Scientist: The target is a bacterial antibiotic biosynthesis monooxygenase: MNIEYGFQATMTAKEGKADELVELLLSGPTVGPSAHEGCLVFLVSRSATQPDVVHLVEGWVSEEVHHAVFDDPESQGYIARFAELVADSTYADFVPLGGKAILAQATSVSATGR

The starting nanobody, numbered sequentially along its chain, is: QWQLVESGGGLVQAGGSLRLSCTASGFTVSKIIMGWYRQTAGNEREWVAFISSNGKILYADSVKGRFTISRDNAKNTVYLQMNSLKPEDTAVYYCAAGTYSQIYSFFYWGQGTPVTVSS

A model of the two together, with the target as the first chain:
């Protein structure tokens, strides 16, 4: 399954909202649009130097699948929650060409010890 | 610069109709996600209708069968035809625009146009 559509976002949280913004973004693969099987990349990162800045990278099987998922009314309700947390954002669409990703890796400190 | 200009709101009796318009400048409505939302005082904005860049249309259950969203690419305008209006439809109606990659924060909103449905 190839990643044919992607984008990145840089979001500046409203003052004091960065932790909440990260929490909401990280809930995406469980309760948001990125839980859909067509979402292949969903990486949330904080800026190493600017505590209110959060980066998101998404990769999807296709643009059509992404658009179809976001047409769902539940997706729109989830997305509306970001309006209370984000002061500013920028986006860049890209055409994925290939590469390597290890995205569902467990933390090395998981309780199972393995 | 992106701009959205809304019109068509007003006072109407229950059972009546209104047509809202949202004219865009600085971008092309057929290349972008367009939607209508509504809000009453003290409540979250409620999604009403959505038209995708490839023409897929979705409605909230509360308006399905009564409201119609449409796009006129030649006029760079999106409409919301509201029929069989109920007092529960009273709200400020907002046009919204953004790309799918910017959907998490919607890039532009209209100023809002108030709709009042009297019984």
């Amino acid at each position: 399954m190839n990643i044919e559509y992607g984008f990145q976002a840089t979001m500046t949280a409203k003052e004091g909202k960065a932790d909440e913004l990260v929490e909401l973004l990280l809930s995406g693969p469980t309760v948001g649009p990125s839980a859909h099987e067509g979402c292949l990349v969903f990486l949330v990162s904080r800026s190493a130097t600017q505590p209110d800045v959060v980066h998101l990278v998404e990769g999807w099987v296709s643009e059509e699948v992404h658009h179809a998922v976001f047409d769902d009314p539940e997706s729109q309700g989830y997305i509306a929650r970001f309006a209370e947390l984000v002061a500013d954002s920028t986006y860049a669409d890209f055409v994925p060409l290939g590469g390597k990703a290890i995205l569902a890796q467990a933390t090395s400190v998981s309780a199972t010890g393995r | 610069q992106w701009q959205l200009v809304e019109s068509g709101g007003g006072l109407v009796q229950a059972g009546g109709s209104l047509r809202l318009s949202c004219t865009a400048s600085g971008f092309t409505v057929s290349k972008i996600i367009m939607g209508w939302y509504r809000q009453t005082a003290g409540n979250e904005r409620e999604w009403v209708a959505f038209i995708s860049s490839n023409g897929k249309i979705l409605y909230a259950d509360s308006v399905k069968g009564r409201f119609t969203i449409s796009r006129d690419n030649a006029k760079n305008t999106v409409y919301l035809q509201m029929n069989s209006l109920k007092p529960e439809d009273t709200a400020v109606y907002y046009c919204a625009a953004g790309t799918y990659s910017q959907i998490y924060s919607f890039f532009y909103w209209g100023q809002g146009t108030p709709v009042t449905v009297s019984s």

All structures and binding outcomes here are computed predictions, with nothing measured experimentally.

Round 1 makes the binder mutations Leu58→Phe in CDR2 and Phe106→Tyr in CDR3. What happens?

Colleague: The starting design cannot be placed reliably on the target, so its contacts are unknown. Predicted binding is essentially unchanged, and the placement stays uncertain. The start remains the incumbent, the design each round builds on.

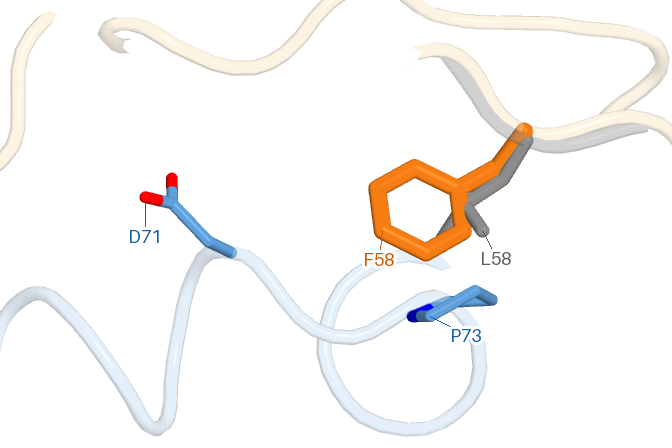
Leu58→Phe near target Asp71 and Pro73, with the old binder laid onto the new pose (old side chain gray, new orange, target residues blue). These views use one predicted model apiece and draw its polar contacts as dashes; the description keeps to bonds found in a majority of the models.

Scientist: Round 2 pairs Lys56→Val in CDR2 with Tyr100→Phe in CDR3.

Colleague: Neither original residue has known partners. Computed binding goes down. A charge and a hydroxyl disappear together, and without a dependable structure neither loss can be blamed.

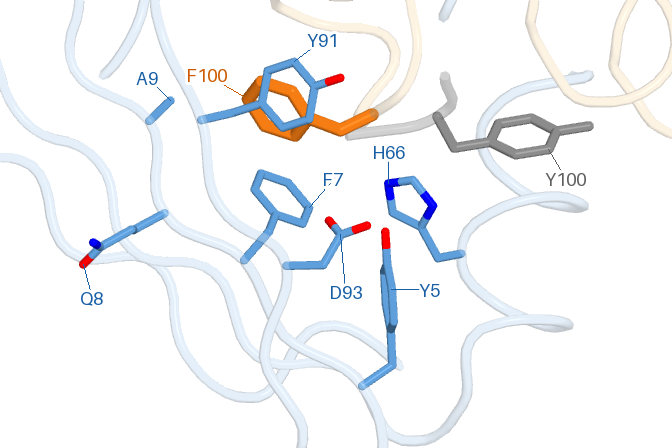
Tyr100→Phe near target Phe7, His66 and Tyr91.

Scientist: What about Phe50→His in CDR2 with Gln102→Arg in CDR3?

Colleague: Again the old contacts are unknown. This variant comes out behind in the prediction, and its placement is too uncertain to explain why.

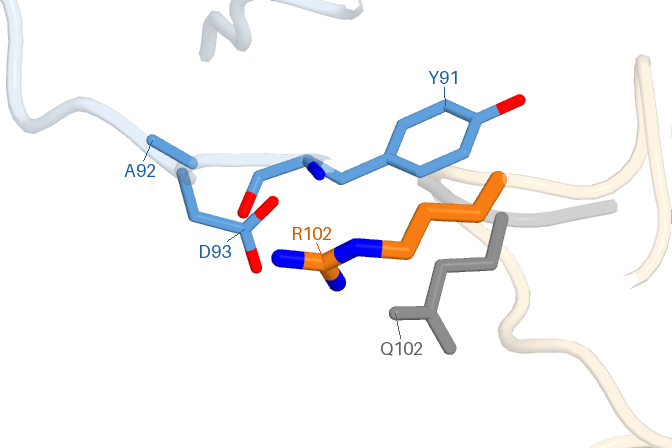
Gln102→Arg near target Tyr91, Ala92 and Asp93.

Scientist: Round 4 tries Ser52→Asn and Tyr104→Lys, in those same loops.

Colleague: Neither has an assignable contact beforehand. The pair is inferior by the score and has no settled pose. Trading an aromatic ring for a charge may be costly, but that mutation is not isolated.

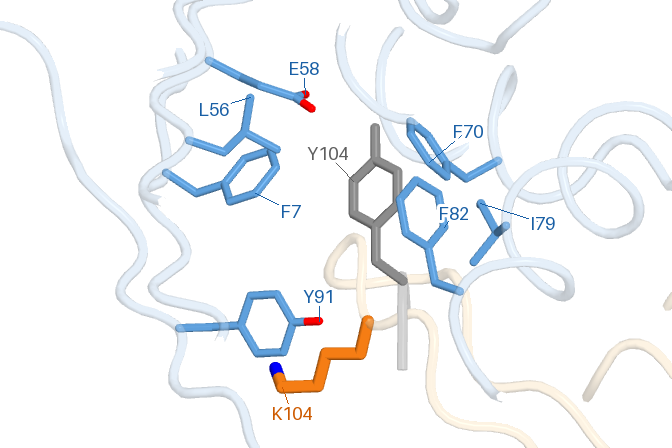
Tyr104→Lys near target Leu56, Glu58 and Phe82.

Scientist: And Lys56→Thr alone?

Colleague: What the lysine touches is unclear. Predicted binding holds about level, still without a reliable pose, which suggests the long, charged side chain contributes little here. The start stays the incumbent.

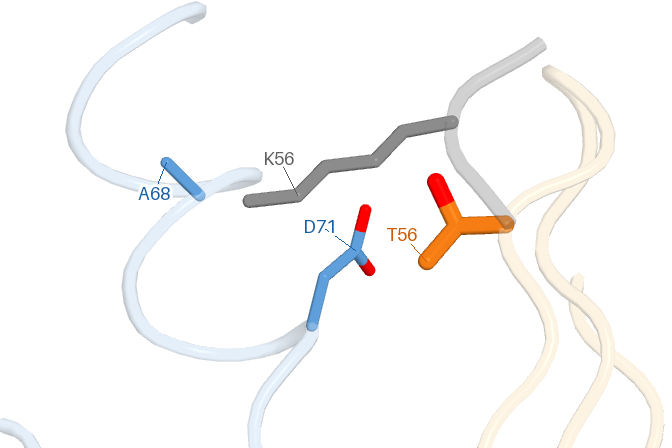
Lys56→Thr near target Ala68 and Asp71.

Scientist: Round 6 combines Ser105→Gly and Phe107→Ala, both in CDR3.

Colleague: Their original contacts are also unknown. The variant is predicted to bind far more tightly and becomes the incumbent, carrying both mutations forward. It has a well-defined pose: binder Gly105 makes backbone hydrogen bonds to Ser89 and Tyr91 in a target strand, and binder Ala107 rests against that tyrosine. Glycine's flexibility and the removal of a bulky ring may let the loop lie along the strand, though neither mutation can be credited separately.

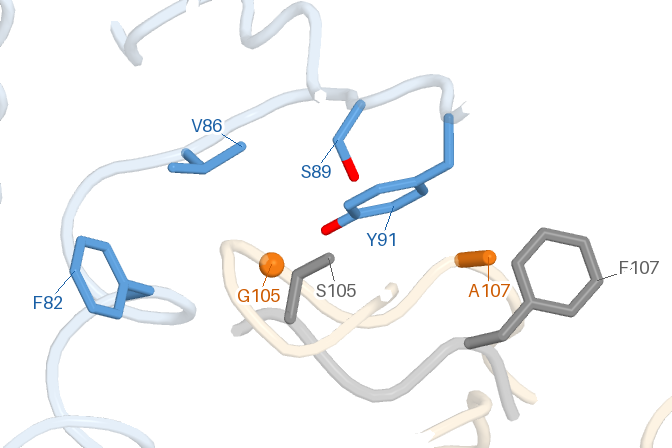
Ser105→Gly and Phe107→Ala near target Phe82, Val86, Ser89 and Tyr91.

Scientist: How does Ser101→Arg fare on that background?

Colleague: This CDR3 serine lies against target Phe7 and hydrogen-bonds to target Asp93. Computed binding goes down sharply, and the pose becomes uncertain. Arginine could in principle pair with the aspartate, but it may be too long for the space.

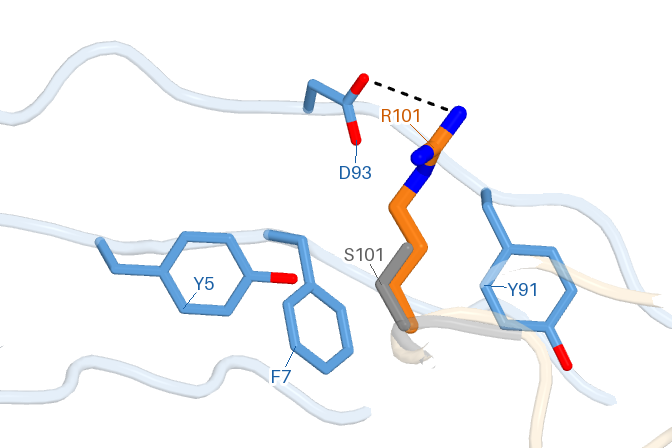
Ser101→Arg near target Tyr5, Phe7, Tyr91 and Asp93.

Scientist: Round 8 is Ile103→Trp, also in CDR3.

Colleague: The isoleucine nestles against Phe70 and Ile79 on the target's helices. Predicted binding is much weaker, with no trustworthy placement. Both side chains are hydrophobic, so tryptophan's size or shape is the likely problem.

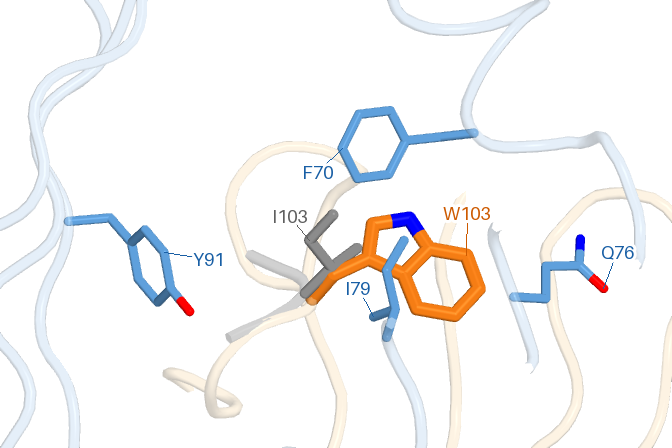
Ile103→Trp near target Phe70, Gln76, Ile79 and Tyr91.

Scientist: What of Leu58→His with Ser101→Asp?

Colleague: Binder Leu58 touches target Pro73 and Gln76, while the serine meets target Phe7 and Asp93. The variant is far inferior by the score, and its contacts cannot be assigned. The new aspartate might repel Asp93 or, like arginine, fit poorly in serine's place. Losing the leucine could also contribute.

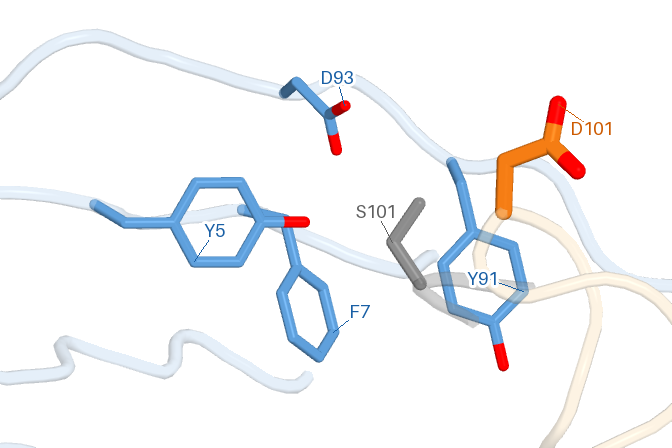
Ser101→Asp near target Tyr5, Phe7, Tyr91 and Asp93.

Scientist: Round 10 makes Tyr100→Val and Ser101→Gly.

Colleague: Binder Tyr100 lies against target His67, Phe70 and Asp71, hydrogen-bonding to the last, and the serine engages target Phe7 and Asp93. This pair comes out far behind in the prediction. No clear pose remains, and the smaller residues probably cannot supply the same packing and side-chain hydrogen bonds.

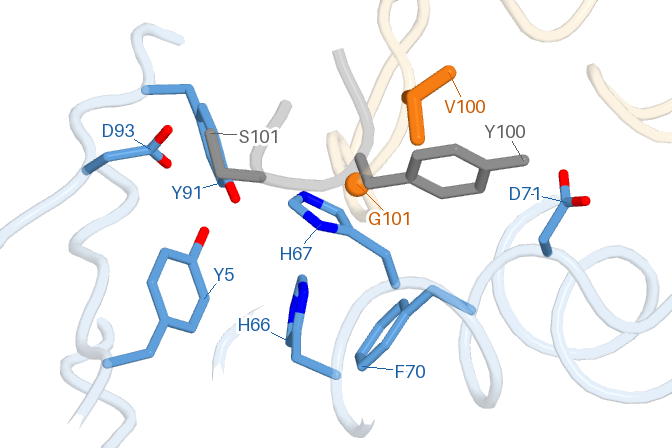
Tyr100→Val and Ser101→Gly near target His67, Phe70, Asp71 and Asp93.

Scientist: Next is Lys31→Tyr in CDR1 with Tyr104→His.

Colleague: The lysine only grazes target His67. Binder Tyr104 sits among target Phe7, Met11, Leu25, Leu56, Glu58, Tyr78 and Phe82, hydrogen-bonding to Glu58 and, through the backbone, to target Tyr91. Predicted binding is far weaker, and the placement is unreliable. Histidine is smaller and more polar, so it may fill that largely hydrophobic pocket poorly, though the CDR1 mutation could share the blame.

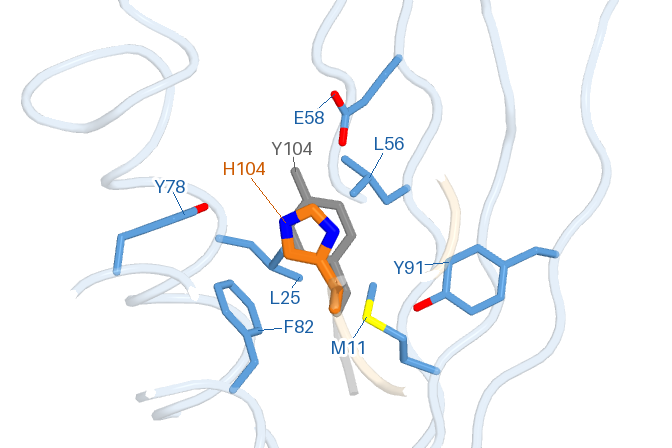
Tyr104→His near target Met11, Leu25, Glu58 and Phe82.

Scientist: Round 12 pairs Ser52→His with Tyr104→Met.

Colleague: Binder Ser52 hydrogen-bonds to target Asp71, and the tyrosine occupies its pocket. Computed binding goes down steeply, leaving the new contacts unresolved. Methionine is hydrophobic but has no hydroxyl for target Glu58, which may matter, as may the added bulk at binder position 52.

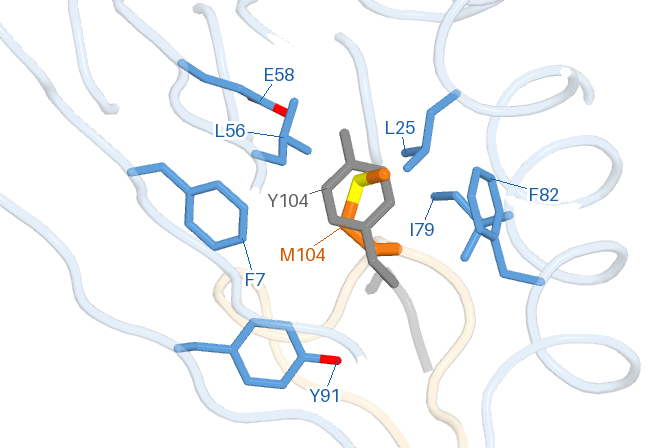
Tyr104→Met near target Phe7, Leu25, Leu56 and Glu58.

Scientist: And Phe50→Asn with Tyr100→Leu?

Colleague: The phenylalanine covers Gln76, Ile79 and Ala80 on a target helix, and the tyrosine contacts target His67, Phe70 and Asp71. The variant is predicted to bind much more weakly and cannot be positioned with confidence. Removing both rings plausibly strips away broad contact with the helices.

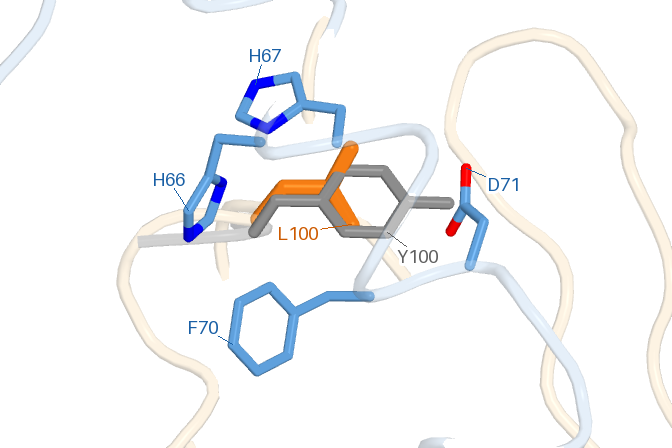
Tyr100→Leu near target His66, His67, Phe70 and Asp71.

Scientist: Round 14 tries Ser101→Tyr with Tyr104→Met.

Colleague: The serine bonds to target Asp93 and the tyrosine to target Glu58 in the pocket. By the score, the result is greatly inferior. Its pose is uncertain, but a tyrosine elsewhere in the loop apparently cannot replace the pocket one, and may crowd the serine's site.

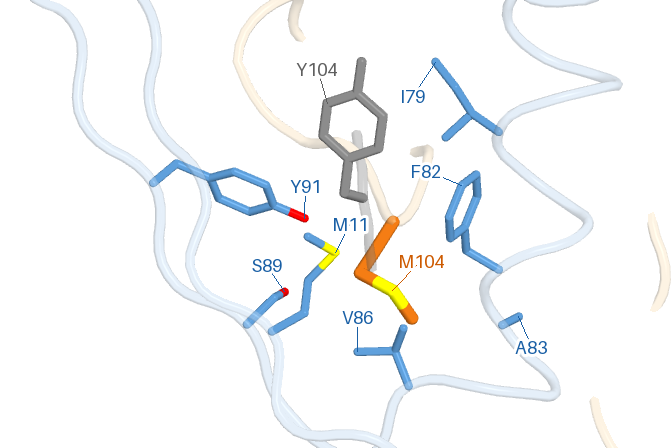
Tyr104→Met near target Met11, Ile79, Phe82 and Tyr91.

Scientist: What happens with Tyr100→Ala and Tyr104→Glu?

Colleague: The first ring lies by target His67, Phe70 and Asp71, and the second fills the pocket. The prediction puts this variant far behind, without a credible pose. Besides the loss of both rings, a glutamate would probably be unwelcome among hydrophobic residues and beside target Glu58. The round 6 design remains the incumbent.

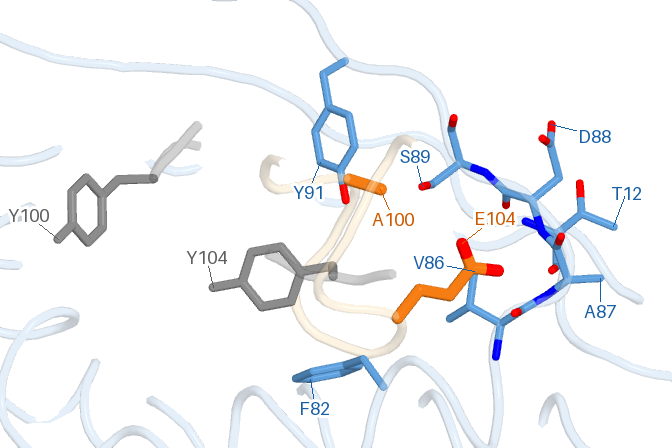
Tyr104→Glu and Tyr100→Ala, with the variant laid onto the earlier design's pose, near target Phe82, Val86, Ser89 and Tyr91.

Scientist: Round 16 combines Lys56→Gly and Ala107→Pro.

Colleague: The lysine lies against target Asp71 and forms a salt bridge with it, while the alanine touches target Tyr91. Computed binding goes up, and both mutations pass into the new incumbent. Binder Gly56 just brushes target Gln76, and binder Pro107 keeps the Tyr91 contact. Elsewhere, binder Asn54 now meets target Asp71, binder Tyr104 gains a backbone hydrogen bond to target Ser89, and binder Trp109 loses contact with target Ala83. Proline may stiffen CDR3 while glycine lets CDR2 resettle, outweighing the lost salt bridge, but their effects are not separated.

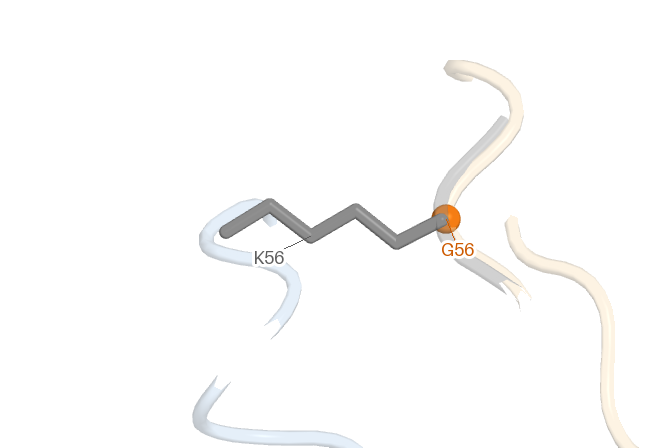
Lys56→Gly, with the old binder laid onto the new pose and no target residue close enough to draw.

Scientist: How about Ser52→Phe?

Colleague: In this incumbent, the serine makes only glancing contact with target Gln76. Predicted binding is stronger, so the mutation is kept. The new ring presses against target Gln76 and Ile79, probably covering helix surface that serine leaves exposed. Hydrogen bonds also appear from binder Trp47 to target Glu84 and from binder Asn54 to target Gln76. Binder Tyr37 loses its contact with target Ala83, as does binder Tyr104 with target Tyr78.

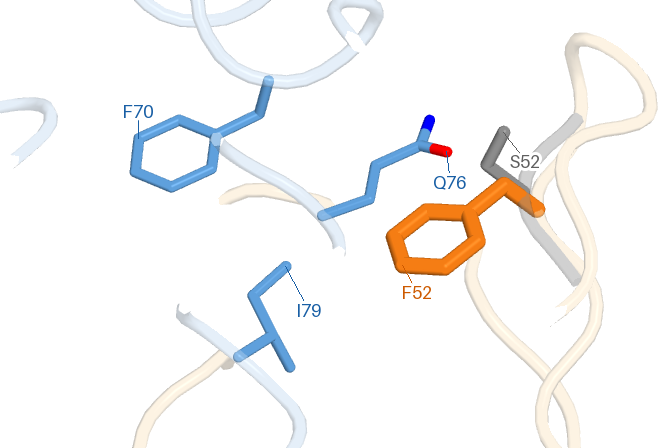
Ser52→Phe near target Phe70, Gln76 and Ile79.

Scientist: Which design is best overall?

Colleague: The one carrying Ser52→Phe, Lys56→Gly, Ser105→Gly and Phe107→Pro. It is far superior to the start by the score, and its interface is confidently modelled: QWQLVESGGGLVQAGGSLRLSCTASGFTVSKIIMGWYRQTAGNEREWVAFIFSNGGILYADSVKGRFTISRDNAKNTVYLQMNSLKPEDTAVYYCAAGTYSQIYGFPYWGQGTPVTVSS

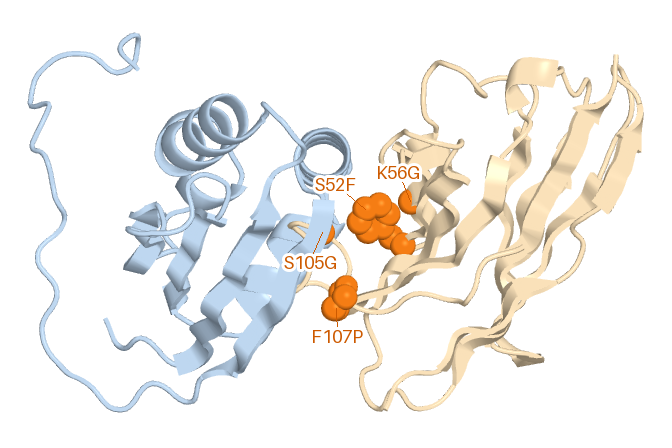
The whole final complex, with the target pale blue, the binder pale orange and side chains that differ from the start as orange spheres.

Scientist: So what does this target want from a binder?

Colleague: The predictions favor a CDR3 that reaches into the pocket and bonds along the neighboring strand. Binder Tyr104 offers a ring to target Met11, Leu25, Leu56 and Phe82 and a hydrogen bond to target Glu58. Binder Tyr100 similarly combines packing and hydrogen bonding around target Phe70 and Asp71. Every variant replacing either tyrosine falls behind, although each also carries a second mutation. The loop does best with a small polar serine at 101, a compact hydrophobic isoleucine at 103, and glycine at 105 with proline at 107 beside target Tyr91.

Against the target helix from Gln76 to Glu84, the favored design presents hydrophobic binder residues: Trp47, Phe50, Phe52 and Leu58, with the clearest evidence for Phe52. A positive charge at binder position 56 appears dispensable. The predictions argue against bulky replacements at binder positions 101 and 103, and against giving up either of those tyrosines.